Tuning a nanobody against a yeast EH domain

The target is the EH domain of EH domain-containing and endocytosis protein 1 from Saccharomyces cerevisiae: DIAKFSQLFDRTAKGAQTVAGDKAKDIFLKARLPNQTLGEIWALCDRDASGVLDKSEFIMAMYLIQLCMSHHPSMNTPPAVLPTQLWDSIRLE

The starting binder is a 115-residue nanobody: QLQLVESGGGLVQAGGSMRLSCAASRNISDIAVGWHRQAPGKQRELVAKITSIGTTYADSVKGRFTISRDNTKNTVYLQMNSLKVEDTAVYYCAAFDLEIFKQYWGQGTQVTVSS

The predicted pose of the binder on its target:
Amino acid sequence: DIAKFSQLFDRTAKGAQTVAGDKAKDIFLKARLPNQTLGEIWALCDRDASGVLDKSEFIMAMYLIQLCMSHHPSMNTPPAVLPTQLWDSIRLE
Amino acid sequence: QLQLVESGGGLVQAGGSMRLSCAASRNISDIAVGWHRQAPGKQRELVAKITSIGTTYADSVKGRFTISRDNTKNTVYLQMNSLKVEDTAVYYCAAFDLEIFKQYWGQGTQVTVSS
Repeated sequence: DIAKFSQLFDRTAKGAQTVAGDKAKDIFLKARLPNQTLGEIWALCDRDASGVLDKSEFIMAMYLIQLCMSHHPSMNTPPAVLPTQLWDSIRLE
Repeated sequence: QLQLVESGGGLVQAGGSMRLSCAASRNISDIAVGWHRQAPGKQRELVAKITSIGTTYADSVKGRFTISRDNTKNTVYLQMNSLKVEDTAVYYCAAFDLEIFKQYWGQGTQVTVSS
């Protein structure tokens, strides 16, 4: 799944190092989650609150979206903070 | 479409306190809002962020700064206590509209902490 999300980032960013929110929104809306849930996921992943996501942040957002789509009770609302270990687990390079 | 106006900056002595305000042109209850700062010669950094699910702070300001929100005034505040010279920077308010996924920035307000 990480490799799939990494490839999606590359196609969406078209060579840039980040994707802007309006570009990511089209992808995220396909998940059919409530907009508030998608927005909360964005806020967790955009760590520097810059309005764009780098590759790792995008992959984390897609991972959290996938968890919320599985209807897991603990992920029906995203957590208030993401642990460092989770960020380490999705690091590419 | 969303306008942000910062106010409250100025000159303050080290150890002092100051409150910054970020007034939004519309309701911000569903909007993630952050305070950023940029010191001379440094990159802009996130200082504090408030969302519907919580707040976060840069390590350098934890325990000294508090972000809060008054939705009746469409305003986000940054209370800065125990100010240090290294807190000197231009402070920017930024808001991310979670329904349209678009970031907005204010023009910034100067905070200068003198020894």

The site on the target combines a helical surface, including K25, F28, G39, E40, W42 and A43, with loops at D46 to G51 and T77 to V81. Numbering runs sequentially along each chain and follows no antibody scheme. All structures and outcomes here are model predictions, untested by experiment. Each variant is compared with the parent sequence, meaning the best design so far.

1. The first variant carries D30N, E99D and K102R. Binder E99 hydrogen-bonds through its backbone to target K25, while D30 and K102 make no lasting contact. Is the variant at least as good as the parent sequence? Yes, it is predicted to match it, and the parent stays. D99 keeps the bond, as suits a contact that needs no particular side chain, though binder F101 loses its backbone bond to target D22.

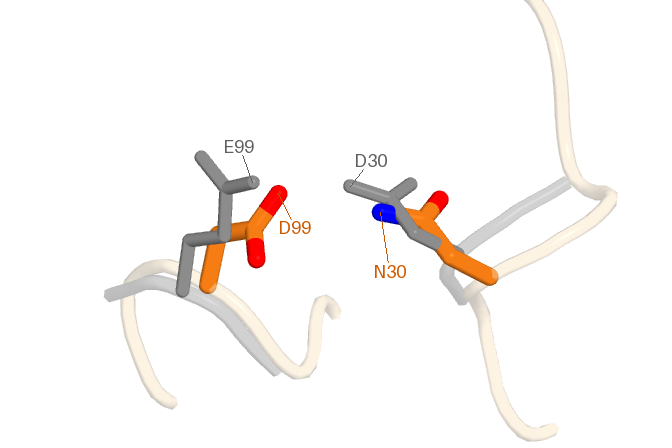
E99D and D30N, with old side chains gray and new ones orange; target residues, blue in other close-ups, are too distant to draw. Only one of the repeated predictions is pictured each time, with dashes for its possible hydrogen bonds; some don't hold up in repeat predictions, and the text doesn't count them.

2. Next come T51I and Q103I. Binder T51 grazes target A43, while Q103 hydrogen-bonds to the backbone of target A49 and rests against S50 and G51. Would one anticipate weaker binding? Yes, far weaker binding is predicted. The variant cannot be placed reliably on the target. Isoleucine's inability to replace glutamine's hydrogen bond is a plausible cause, although T51I may contribute.

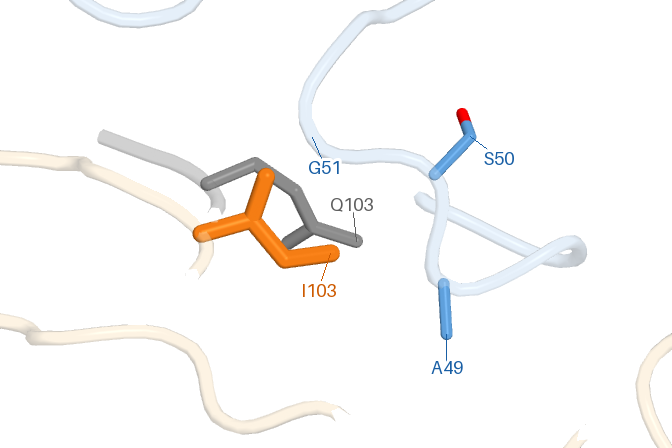
Q103I with target A49, S50 and G51.

3. This variant pairs G54A with E99D. Binder G54 has no stable partner, and E99 makes its backbone bond to target K25. Is affinity enhanced? No, predicted affinity is comparable, so neither replacement is kept. A54 meets target A80 and the K25 bond survives, but binder framework residues H36 and L46 lose contacts around target D48 and A49. The gains and losses may cancel.

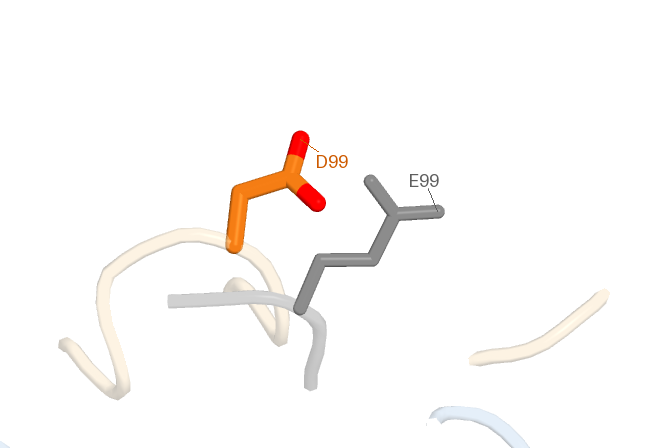
E99D, with no target residue near enough to draw.

4. I53F, F96L and F101E arrive together. Binder I53 touches target E40 and A80, F96 touches target W42 and G51, and F101 lies against target G21, K25, F28, L38 and W42. Does the binder become less sticky? Yes, far less in the prediction. No dependable binding arrangement emerges. Putting a charge into the largely hydrophobic surroundings of F101 is probably costly, though any of the replacements could share the blame.

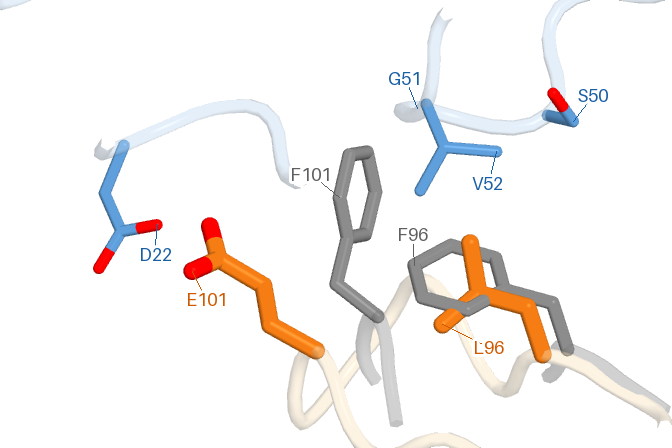
F101E and F96L, with the parent overlaid on the variant's pose, beside target D22, S50, G51 and V52.

5. I53T and E99D change the binder residue touching target E40 and A80 and the one bonded to target K25. What is the expected outcome? Probably greatly diminished binding. The model finds no convincing placement. Since E99D is tolerated in earlier variants, suspicion falls on the smaller threonine, which may give up packing that this particular parent depends on.

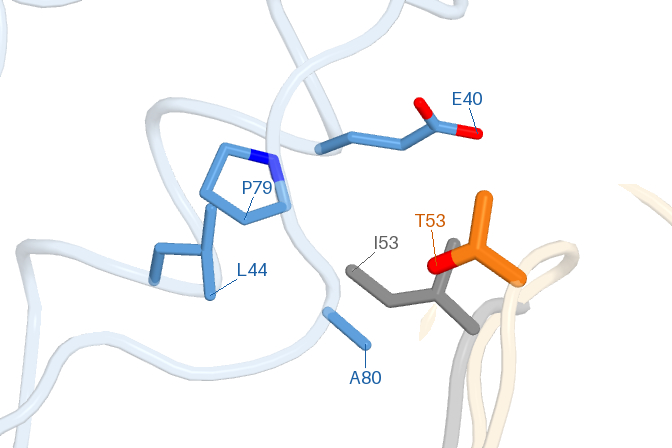
I53T with target E40, L44, P79 and A80.

6. I53R and E99D alter the same binder positions, with their contacts to target E40, A80 and K25. Would this pair disrupt binding? No, predicted binding looks undisturbed, and the parent stays. R53 forms a salt bridge with target E40 and hydrogen-bonds to T77 and the P78 backbone. A long, positive side chain suits that acidic spot, but lost contacts at binder H36 and L46 may offset it.

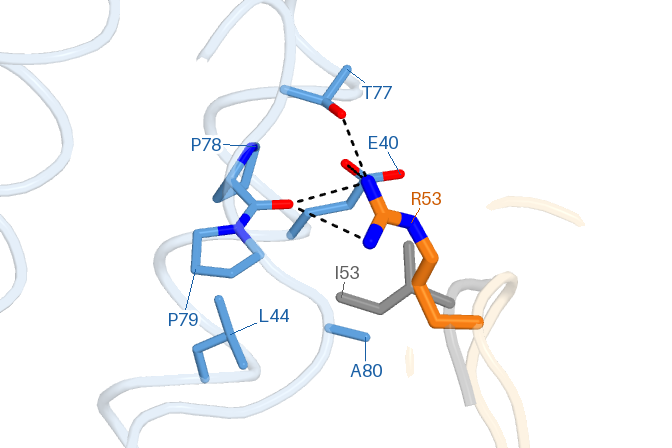
I53R with target E40, L44 and T77 to A80.

7. L98Q and F101V both sit in CDR3, the binder's third recognition loop. L98 rests on target G39, and F101 covers the patch around target F28 and W42. Does the variant at least equal the parent sequence? No, it is predicted to fall far short. Its position on the target is uncertain. Valine is hydrophobic but may be too small to stand in for the ring, and the effect of L98Q cannot be separated out.

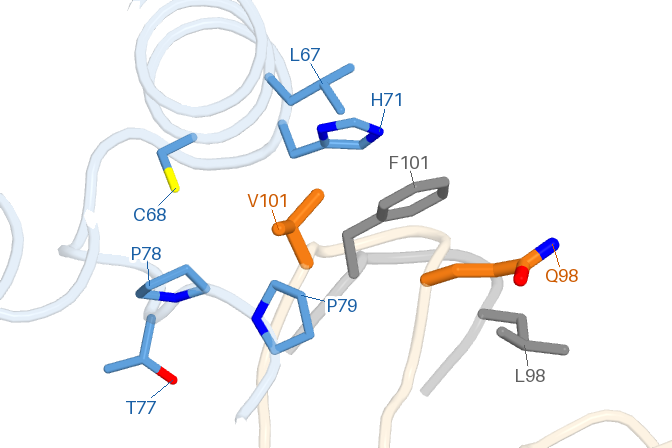
F101V and L98Q, with the parent overlaid on the variant's pose, beside target L67, C68, H71 and T77 to P79.

8. Now A32Y joins I53R and E99D. Binder A32, in CDR1, only brushes target A43, while I53 touches target E40 and A80 and E99 bonds to target K25. Should we expect weaker binding? No, slightly better binding is predicted, and this becomes the parent sequence. Y32 hydrogen-bonds to target W42 and D46 and nestles against W42, A43 and A49, while binder R53 pairs with target E40. Only A32Y distinguishes this from variant 6, so the gain probably comes from tyrosine's broad ring and polar tip.

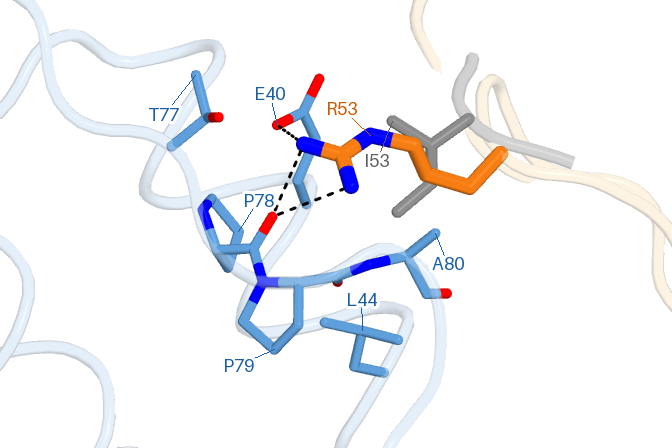
I53R among target E40, L44, T77, P78, P79 and A80.

9. S29I and G54A replace binder residues that have no consistent contact with the target. Do they enhance affinity? No, computed affinity is comparable, and the parent is retained. Neither new side chain engages the target, which may be why little changes despite some reshuffling of contacts elsewhere.

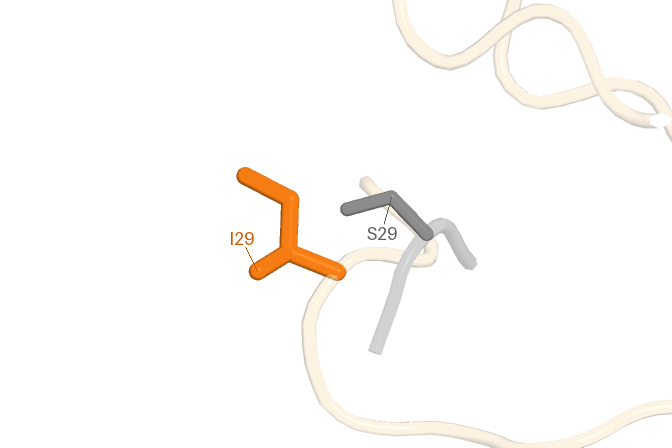
S29I, with no target residue within drawing range.

10. Here the replacements are K49T, S52N and Q103W. Binder K49 bonds to the backbone of target A43 and D46, S52 grazes target E40, and Q103 holds the target loop at A49 to G51. Does the binder lose stickiness? Yes, the model predicts a large loss. It offers no trustworthy bound structure. Threonine probably lacks lysine's reach, and tryptophan may crowd the loop, but their effects are not separated.

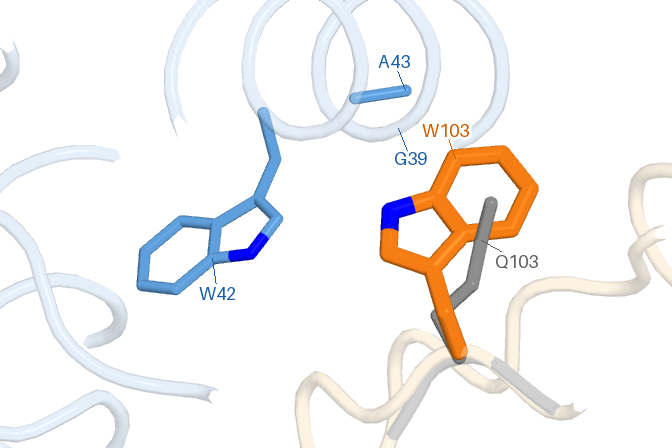
Q103W, with the parent overlaid on the variant's pose, beside target G39, W42 and A43.

11. S29I and I31F change CDR1 residues that make no regular target contact. What should happen to binding? It is predicted to diminish. The new residues also stay clear of the target, yet binder R53 loses its salt bridge to target E40 and its bond to P78. The added bulk may shift neighbouring loops, though direct contacts at these positions explain nothing.

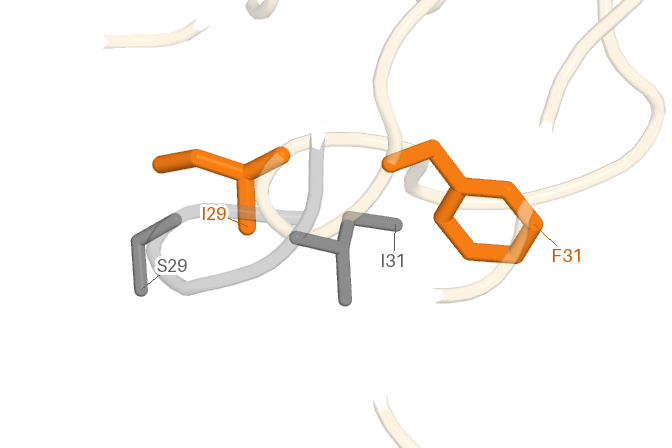
S29I and I31F, with no target residue close enough to show.

12. F96K and F101E put charges in place of binder rings that both touch target W42, with F101 also covering target F28. Would they disrupt binding? Yes, severely, according to the prediction. The binder has no well-defined placement. A likely reason is that charged groups pay heavily for leaving water, and this aromatic surface offers little in return.

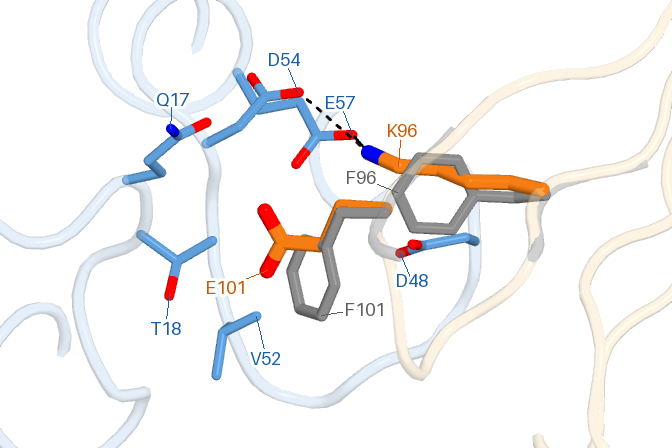
F101E and F96K, with the parent overlaid on the variant's pose, beside target Q17, T18, D48, V52, D54 and E57.

13. D30N and V33F alter CDR1 residues with no persistent target contact. Does this variant reach the bar set by the parent sequence? Yes, it is predicted to surpass it by far, and it becomes the new parent. Neither new residue engages the target, but binder F101 gains contact with target G39 and Q103 bonds to the target G51 backbone, while some other packing is lost. These shifts hardly explain so large a gain. F33 may brace the binding loops from within, since D30N appears in a neutral variant earlier, but neither is tested alone.

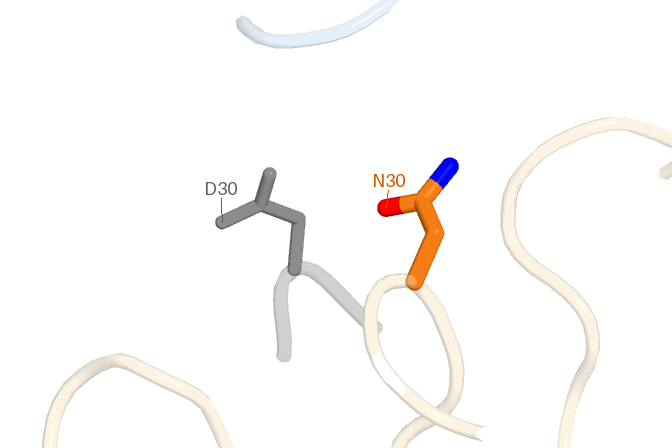
D30N, with no target residue near enough to appear.

14. The next pair is I31Y and R53T. Binder I31 has no stable target partner, whereas R53 forms the salt bridge to target E40, bonds to P78 and touches A80. Would one anticipate poorer binding? No, comparable binding is predicted, and the parent stays. Y31 remains off the target, and T53 keeps only the A80 contact. The contrast with variant 5 suggests that an interface improved elsewhere depends less on position 53.

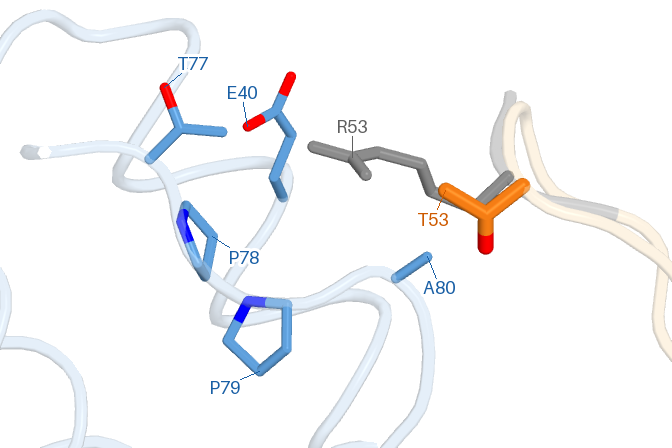
R53T with target E40 and T77 to A80.

15. This variant combines Y32R, G34I and L98Y. Binder Y32 hydrogen-bonds to target W42 and D46, G34 skims target A49, and L98 rests on target G39. Is affinity enhanced? No, predicted affinity is greatly diminished. R32 bonds to the target G39 backbone and lies against E40 and A43, abandoning W42 and D46. Binder I34 and Y98 touch target A49 and G39 respectively. Losing tyrosine's fit is a likely cause, though the other replacements add bulk that may also hurt.

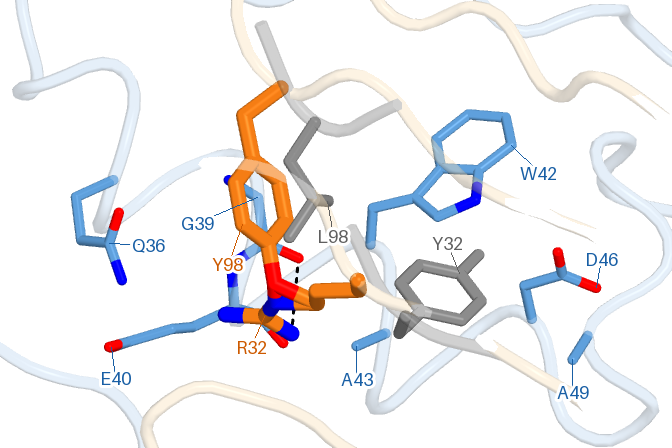
Y32R and L98Y with target Q36, G39, E40, W42, A43, D46 and A49.

16. T51I is now paired with Q103H. Binder T51 lightly touches target A43, and Q103 bonds to the backbone of target A49 and G51. Does the binder become less sticky? Yes, it is modelled as less sticky. I51 settles against target A43, and H103 keeps the A49 bond but misses G51, while binder Y32 loses some packing. Glutamine may fit this loop better than a rigid ring, but as in variant 2, T51I could be responsible.

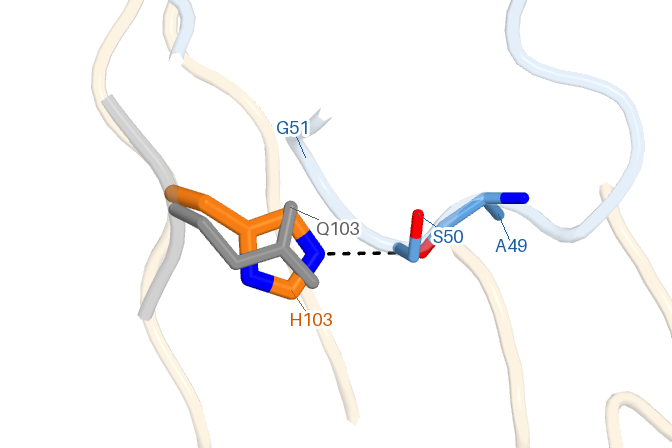
Q103H with target A49, S50 and G51.

17. G54A and K102R replace binder residues without lasting target contacts. What is the expected result? Probably slightly improved binding, and both are carried into the parent sequence. A54 just grazes target A80 and V81, and R102 stays out of contact. Each also appears in earlier variants with no predicted benefit, and the contacts offer little explanation for this small gain.

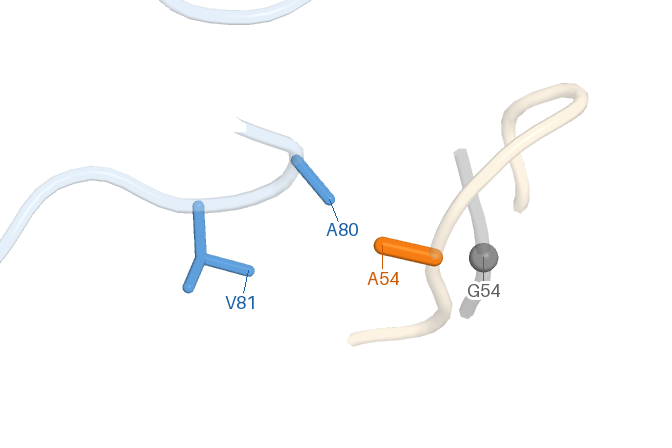
G54A with target A80 and V81.

18. L98N and F101Q introduce amides into CDR3. Binder L98 touches target G39, and F101 spans target G21, K25, F28, G39 and W42. Would they disrupt binding? Yes, predicted binding is far weaker. N98 still reaches G39, but Q101 retains only G21 and K25. Losing contact with target F28 and W42 is the likeliest cause, although L98N may add to it.

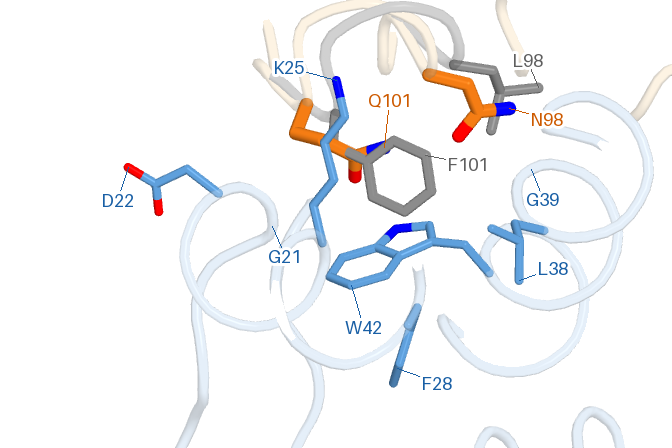
F101Q and L98N with target G21, D22, K25, F28, L38, G39 and W42.

The best design overall is variant 17, which carries D30N, A32Y, V33F, I53R, G54A, E99D and K102R. It is predicted to bind far better than the start, with moderate confidence in the modelled interface.

Its sequence is: QLQLVESGGGLVQAGGSMRLSCAASRNISNIYFGWHRQAPGKQRELVAKITSRATTYADSVKGRFTISRDNTKNTVYLQMNSLKVEDTAVYYCAAFDLDIFRQYWGQGTQVTVSS

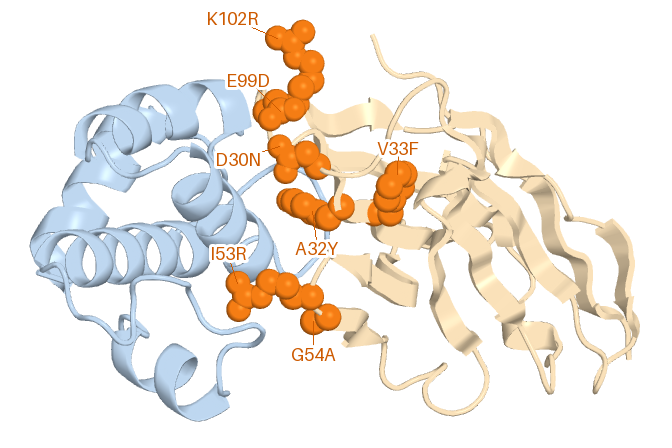
The whole final complex, with the target pale blue, the binder pale orange and side chains that differ from the start as orange spheres.

So what does this target want from a binder? The predictions favor aromatic side chains around target W42: phenylalanines at binder positions 96 and 101, with L98 alongside, and a tyrosine at 32 that also hydrogen-bonds to target D46. They favor long polar side chains where the target exposes its backbone, with binder K49 reaching target A43 and D46 and binder Q103 reaching target A49 and G51. Binder framework residues H36 and L46 support the same region.

At binder position 53, arginine complements target E40, though threonine serves about as well in a later parent. Away from the contact surface, the predictions favor keeping N30 and F33, which together bring the largest gain. They disfavor variants that trade the interface rings for charged, polar or smaller side chains, or that replace K49 or Q103, although those losses all come from combined replacements. The most consistent warning concerns binder F101, since every variant without it is predicted to bind far more weakly.